# Shaping a nanobody against ribosomal protein bS16

The site on bacterial small ribosomal subunit protein bS16 posed a mixed chemical problem. Its strands and loops placed acidic, basic and hydrophobic side chains close together, so a nanobody had to cover nonpolar surface while giving polar groups partners to replace water. All structures and outcomes here were computed, not measured.

Target sequence: MPVKMRLKRLGTKKRPCYRIVVADVRSPRDGQVVEEVGLYQPLTDPATIEINEEAAIKHIMNGVMPTQTVKGLLKKKGILAKIHELKSKKK

Starting nanobody: QVQLQESGGGLVQPGGSLRLSCAASGFTFSEAYLRWYRQAPGEEREFVAFISRRFGSINYADSVKGRFTISRDNGKNTLYLQMNSLKPEDTAVYFCVAQIYPYRFSWGQGTQVTVSS

The two are predicted to dock like this:
Amino acid sequence: MPVKMRLKRLGTKKRPCYRIVVADVRSPRDGQVVEEVGLYQPLTDPATIEINEEAAIKHIMNGVMPTQTVKGLLKKKGILAKIHELKSKKK
Amino acid sequence: QVQLQESGGGLVQPGGSLRLSCAASGFTFSEAYLRWYRQAPGEEREFVAFISRRFGSINYADSVKGRFTISRDNGKNTLYLQMNSLKPEDTAVYFCVAQIYPYRFSWGQGTQVTVSS
């Protein structure tokens, strides 16, 4: 089943909070998810970015596509660089 | 009742090291995002370091990268800041801050760090 890694909105306009989730592309945005892999709060100082690196790497290595926004968060935390290293080293 | 108590501050020569501790109680420590801030006299409070509640997500202010290390021990309900290669510009009161999910912030009273010849 095609799945994506995307933000699931929580919180309010003044205090936005997002879960970073792996979910089926056909699921409603407020529907069930395959796995929660992190949390993002853009308006804290600094922004709160919490990512389960091991889970995120596992899903992306298995073909899960992050949305553009999630890809930016993964890059900021150095996770995309680590995935690149893993793909260049086989076994 | 939430309590945060910093310790380990003091006077140190440039190039020296200090380890700050922050003992926490009154909340579920393992579920909090933890931060260090500092404030020099006459200055605004400045972000120093962040550690998430899980997975080892860490950030530093550019001015302290490579010199300071934040860590936490959930078994002891204690946040740490290892400060190496200290400079006079690191002189400030250092504050332990807990962000208790989702947006409740609690501040410690601070510990003075002075870097001077």

Residues are numbered sequentially along each chain, without an antibody numbering scheme. Mutations always belong to the nanobody, and each variant was built on and compared with the best design so far.

## 1. R35G+R54Y

This pair was predicted to bind worse. In CDR1, R35 had hydrogen-bonded to target T48 and the P46 backbone, while R54 in CDR2 had formed a salt bridge with target E50. Both positive charges were removed, and the model found no reliable placement for the nanobody.

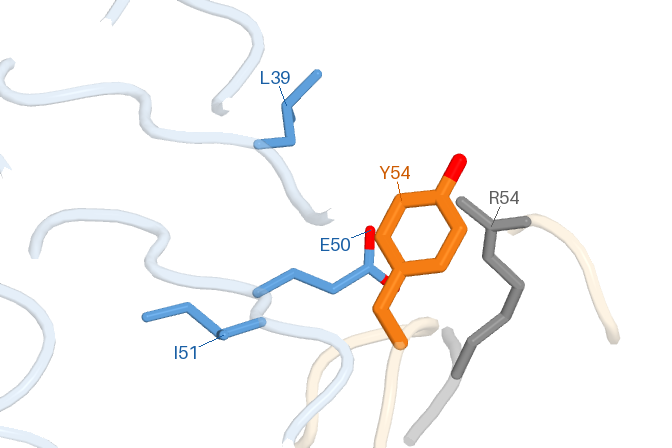
R54Y overlaid on the earlier pose near target L39, E50 and I51, with the old side chain gray, the new one orange and target residues blue. Throughout, dashed lines are the polar contacts of just the one model drawn; the discussion ignores those that don't recur across predictions.

## 2. F50M+R54H

The calculation disfavored these CDR2 mutations and left the pose uncertain. Nanobody F50 had rested against target T48. Methionine lacks its flat ring, and histidine, short and mostly neutral, is a poor substitute for arginine in a salt bridge. Either loss could have mattered.

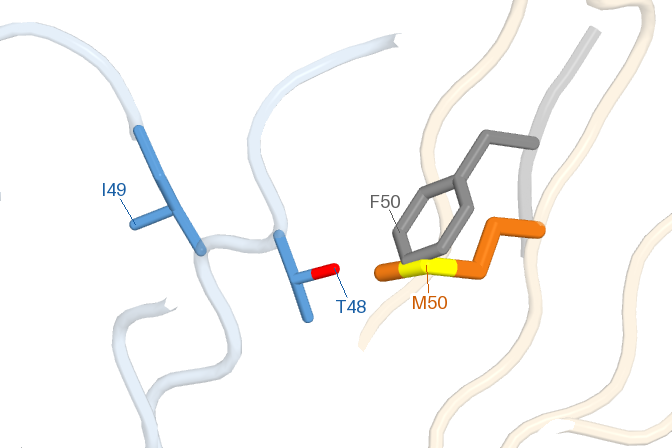
F50M beside target T48 and I49.

## 3. R35S+S57I

Predicted affinity was lower, with no dependable pose. Serine was probably too short to keep R35's hydrogen bonds. However, isoleucine also added bulk in CDR2, where S57 had only grazed target I49, E50, I51 and K77.

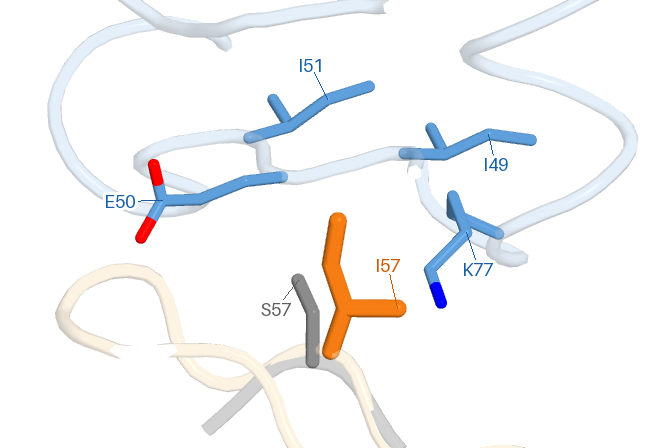
S57I overlaid on the earlier pose near target I49, E50, I51 and K77.

## 4. Y33N

This CDR1 mutation underperformed in silico, and its placement was unresolved. Y33 had lain against target L39, T48 and E50 and hydrogen-bonded to E50. Asparagine can also form hydrogen bonds, but presumably lacked the reach and surface.

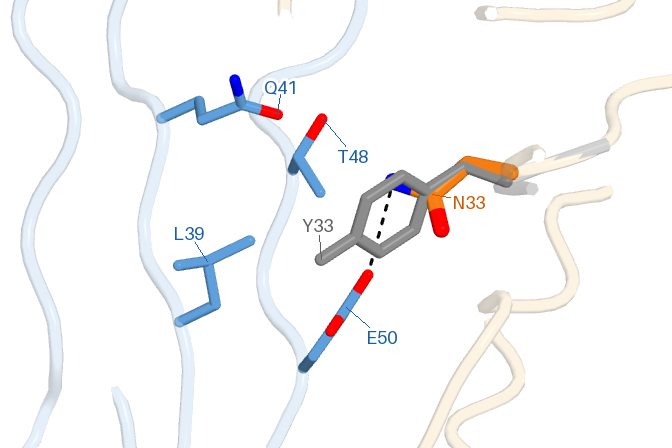
Y33N beside target L39, Q41, T48 and E50.

## 5. P102S

The predicted effect was positive, and P102S was carried forward. This CDR3 position lost its backbone hydrogen bond to target Q41, but contacts appeared elsewhere: R54 settled against target E50, Y103 met target P16, and the I58 backbone hydrogen-bonded to target K77. Releasing proline's rigid backbone may have let the nanobody reseat.

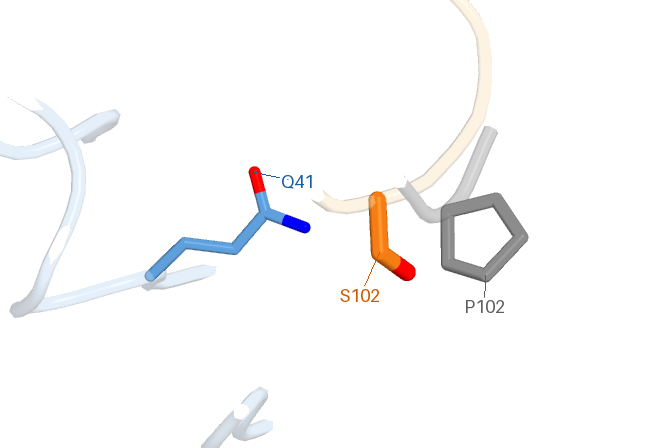
P102S beside target Q41.

## 6. Y33F+Y103K

This variant was predicted to bind worse. F33 kept the ring contacts but had no hydroxyl for target E50, and R54's salt bridge also vanished. In CDR3, Y103 had nestled among target R15, P16, Q41, L43 and T44, hydrogen-bonding to the P16 and L43 backbones. Lysine merely brushed R15, a like charge.

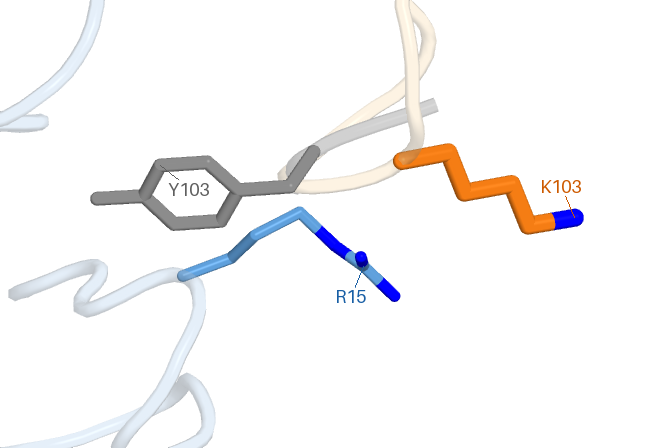
Y103K beside target R15, with the old nanobody overlaid on the new pose.

## 7. R53T+F55W+S57D

These CDR2 mutations were strongly disfavored by the calculation, which gave no trustworthy pose. R53 had made little contact, while F55 had covered target E50, I51 and N52. S57 by now hydrogen-bonded to target K77 and the I49 backbone. Aspartate there may have repelled neighboring E50, though no mutation was isolated.

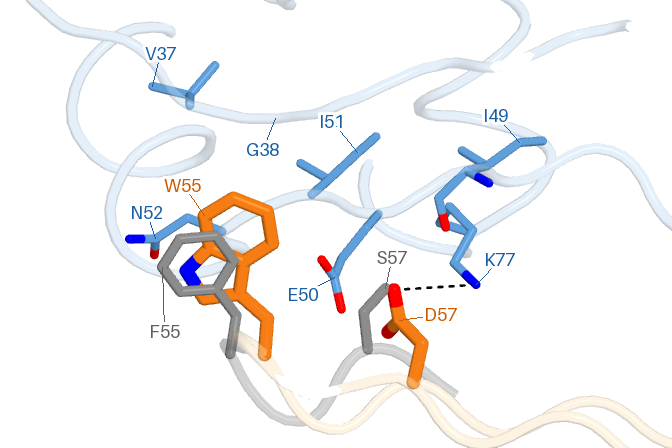
F55W and S57D near target V37, G38, I49, E50, I51, N52 and K77.

## 8. R53Y+S57W

Predicted affinity fell sharply, and the pose was uncertain. Tyrosine removed a positive charge near target E50, while tryptophan put a large ring where a small serine had fitted against the target. Crowding was a plausible cause.

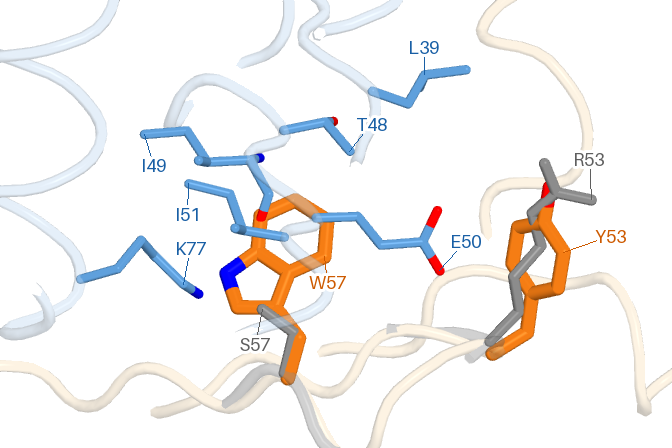
S57W and R53Y overlaid on the earlier pose near target L39, T48, I49, E50, I51 and K77.

## 9. Y33M

The predicted effect was negative. Methionine still touched target T48 but gave up tyrosine's packing and hydrogen bond with E50. R53 moved onto that glutamate, apparently without compensating, and Q99 in CDR3 lost its hydrogen bond to target T48.

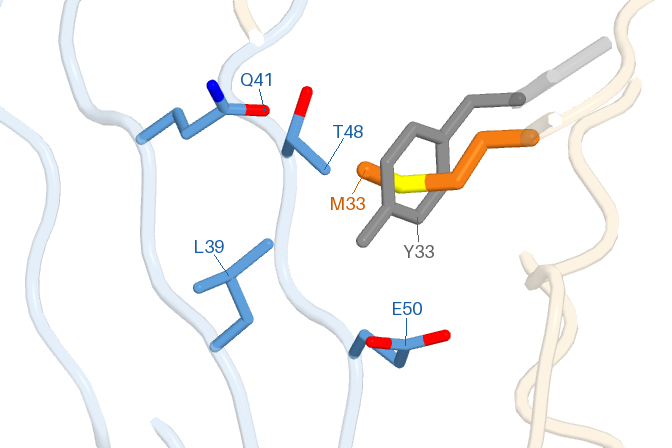
Y33M beside target L39, Q41, T48 and E50.

## 10. Y33I+R53G+S102V

This combination underperformed badly in silico, with no credible placement. Isoleucine could not supply Y33's hydrogen bond to target E50. The other residues had made only marginal contact, but flexible glycine and branched valine could have altered their loops.

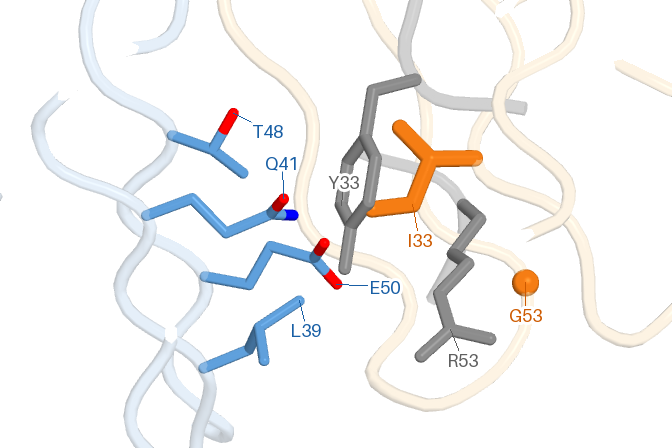
Y33I and R53G near target L39, Q41, T48 and E50.

## 11. I58T+S102P

The calculation disfavored this pair. In CDR2, T58 kept the hydrogen bond to target K77, which needed only the backbone. The restored proline stayed in faint contact with target Q41, while neighboring Y103 lost its hold on target L43, suggesting a shift in CDR3.

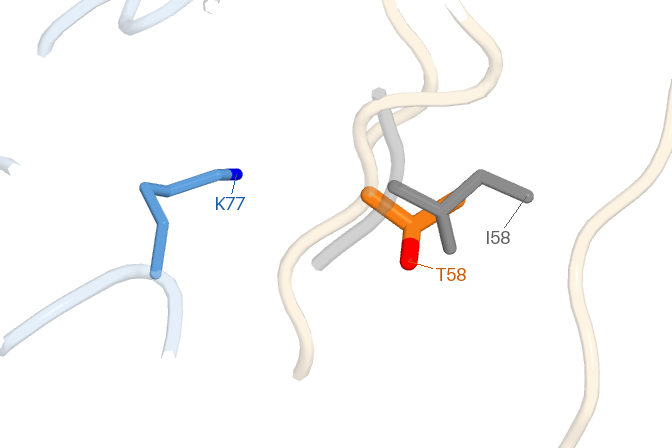
I58T beside target K77.

## 12. S57V

This mutation was predicted to bind much worse and yielded no reliable pose. Valine removed the hydroxyl from a position that had hydrogen-bonded to target K77 and the I49 backbone, and it added a branch. The site appeared to need something small, polar and uncharged.

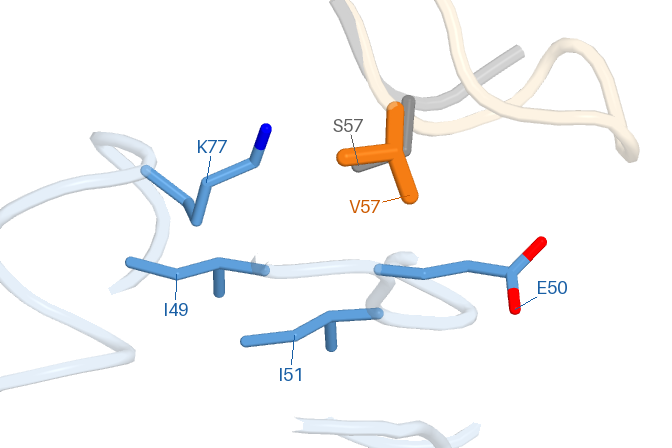
S57V overlaid on the earlier pose near target I49, E50, I51 and K77.

## 13. F50I

Predicted affinity was far lower, and the placement was unresolved. Isoleucine kept the hydrophobic character, so the flat shape of phenylalanine against target T48 probably mattered.

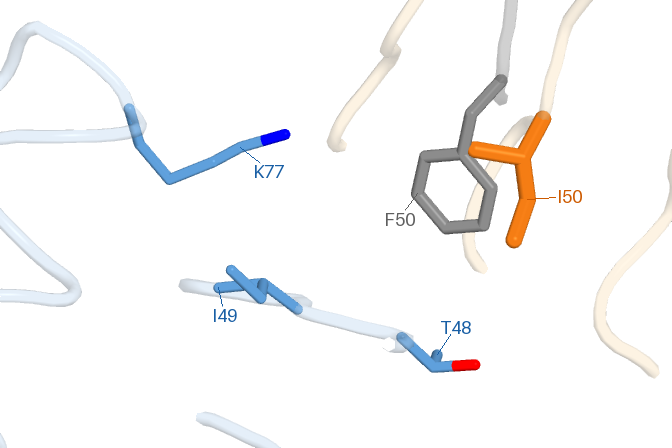
F50I near target T48, I49 and K77.

## 14. F55W+Y101R

This pair outperformed the best design so far in silico, and both mutations were kept. The larger tryptophan ring retained target E50, I51 and N52 and extended onto V37 and G38, although S57 lost its bond to the target I49 backbone. CDR3 position 101 had no persistent target contact before or after. The wider coverage was a plausible explanation, but neither mutation was tested alone.

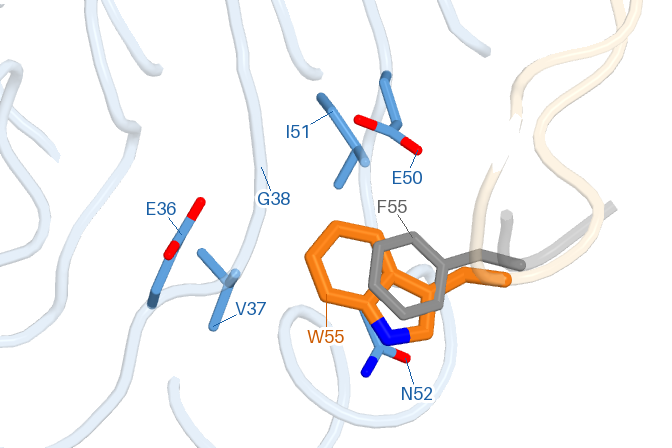
F55W beside target E36, V37, G38, E50, I51 and N52.

## 15. R54Y+W55Y

The predicted effect was strongly negative, with no dependable pose. R54 had by now formed salt bridges with both E36 and E50 of the target, which neutral tyrosine could not replace. The smaller ring at position 55 may also have covered less of the target's strands.

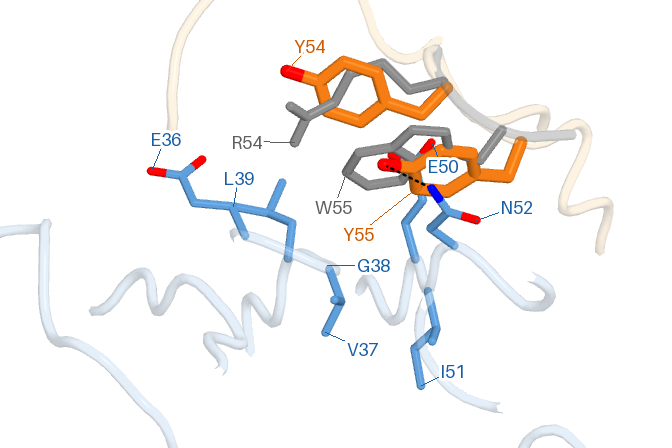
W55Y and R54Y near target E36, V37, G38, L39, E50, I51 and N52.

## 16. S102P

Restoring proline was heavily disfavored by the calculation. In this background, S102 had hydrogen-bonded to target Q41 through both backbone and side chain, whereas proline only skimmed C17 and Q41. Q99's bond to target T48 and R54's packing against target E50 also disappeared.

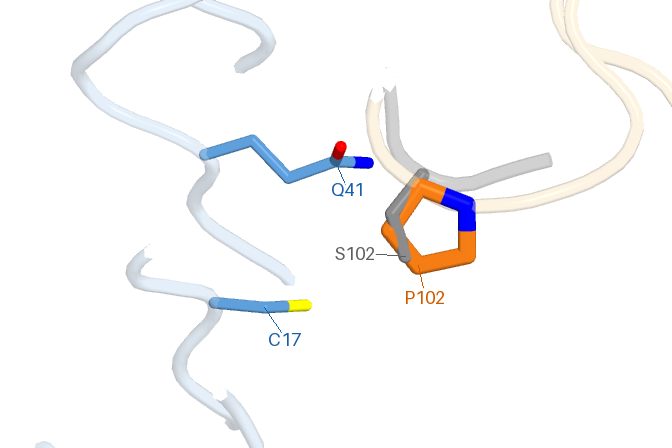
S102P beside target C17 and Q41.

## 17. R53Y

This variant was predicted to bind far worse. Both side chains only grazed target E50, so the effect seemed indirect. Nanobody S52 gained a hydrogen bond to E50, but R54 lost its salt bridge and packing there, and Y33 left target T48.

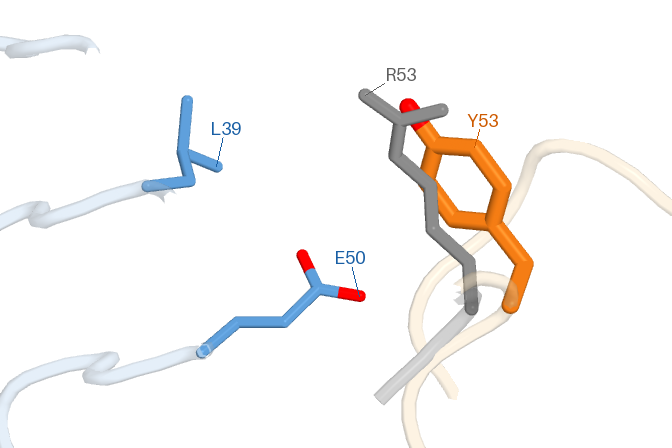
R53Y near target L39 and E50.

## 18. R53Y+I58T+S102P

Predicted affinity was higher, and all three mutations were carried forward. Y53 made no lasting target contact, T58 kept the backbone bond to target K77, and P102 gave up serine's bonds to target Q41. Nanobody S52 again bonded to target E50, but this time R54 kept its salt bridge, losing only its backbone bond to E50.

The contacts did not readily explain the gain. Each mutation had appeared in a disfavored variant, so their effects apparently depended on one another and on the background.

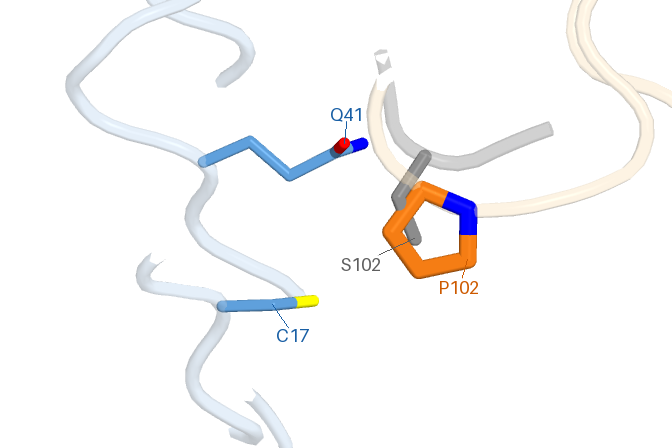
S102P beside target C17 and Q41.

## 19. N59M

The predicted effect was roughly neutral, and the mutation was not kept. This CDR2 position traded a faint contact with target K77 for packing against target T48 and I49. Added contact alone did not guarantee a predicted gain.

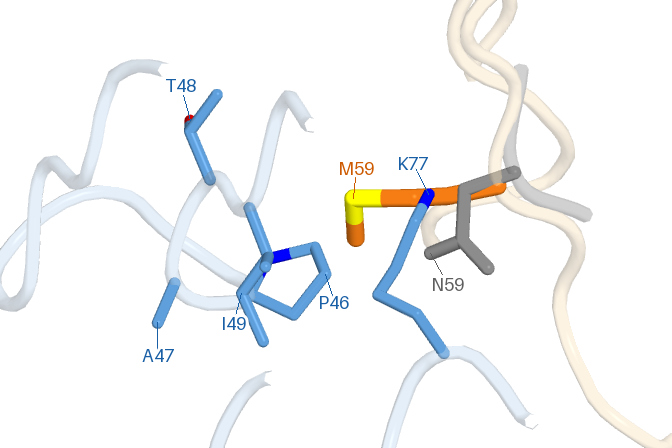
N59M near target P46, A47, T48, I49 and K77.

## The final design and what the target favored

The best design was variant 18, which differed from the start by R53Y+F55W+I58T+Y101R, with proline restored at position 102. It was predicted to bind far better than the starting nanobody, although its modelled interface was only moderately confident.

Final nanobody: QVQLQESGGGLVQPGGSLRLSCAASGFTFSEAYLRWYRQAPGEEREFVAFISYRWGSTNYADSVKGRFTISRDNGKNTLYLQMNSLKPEDTAVYFCVAQIRPYRFSWGQGTQVTVSS

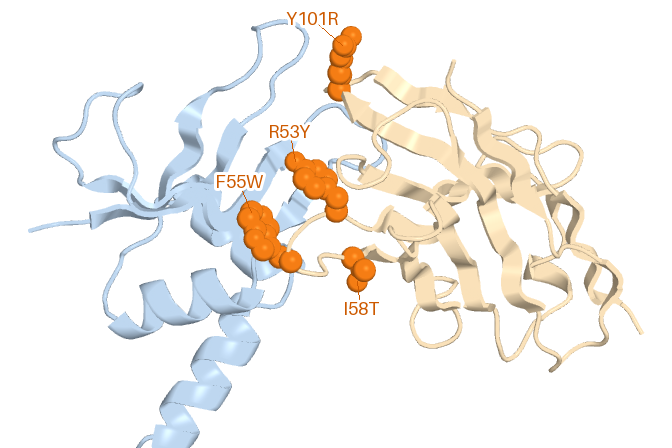
The final complex, with the target pale blue, the nanobody pale orange and side chains that differ from the start as orange spheres.

The predictions favored an interface centered on target E50. On the nanobody, that meant a ring and hydroxyl at Y33, small polar side chains at S52 and S57, and a long positive side chain at R54 that also reached target E36. Aromatic surfaces completed the fit: F50 on target T48, W55 across target V37, G38, I51 and N52, and Y103 against the target loops around P16 and L43.

Further modelled hydrogen bonds joined nanobody R35 to target T48, Q99 to target Q41, and the T58 backbone to target K77. Framework residues Y37 and F47 met target D45 and P46, respectively.

The calculations argued against replacing Y33 or F50, or putting bulky, hydrophobic or acidic residues at position 57. Variants lacking R35, R54 or Y103 were also disfavored, though each carried another mutation. Positions 53 and 102 had no fixed predicted preference and were best judged in combination with the rest of the nanobody.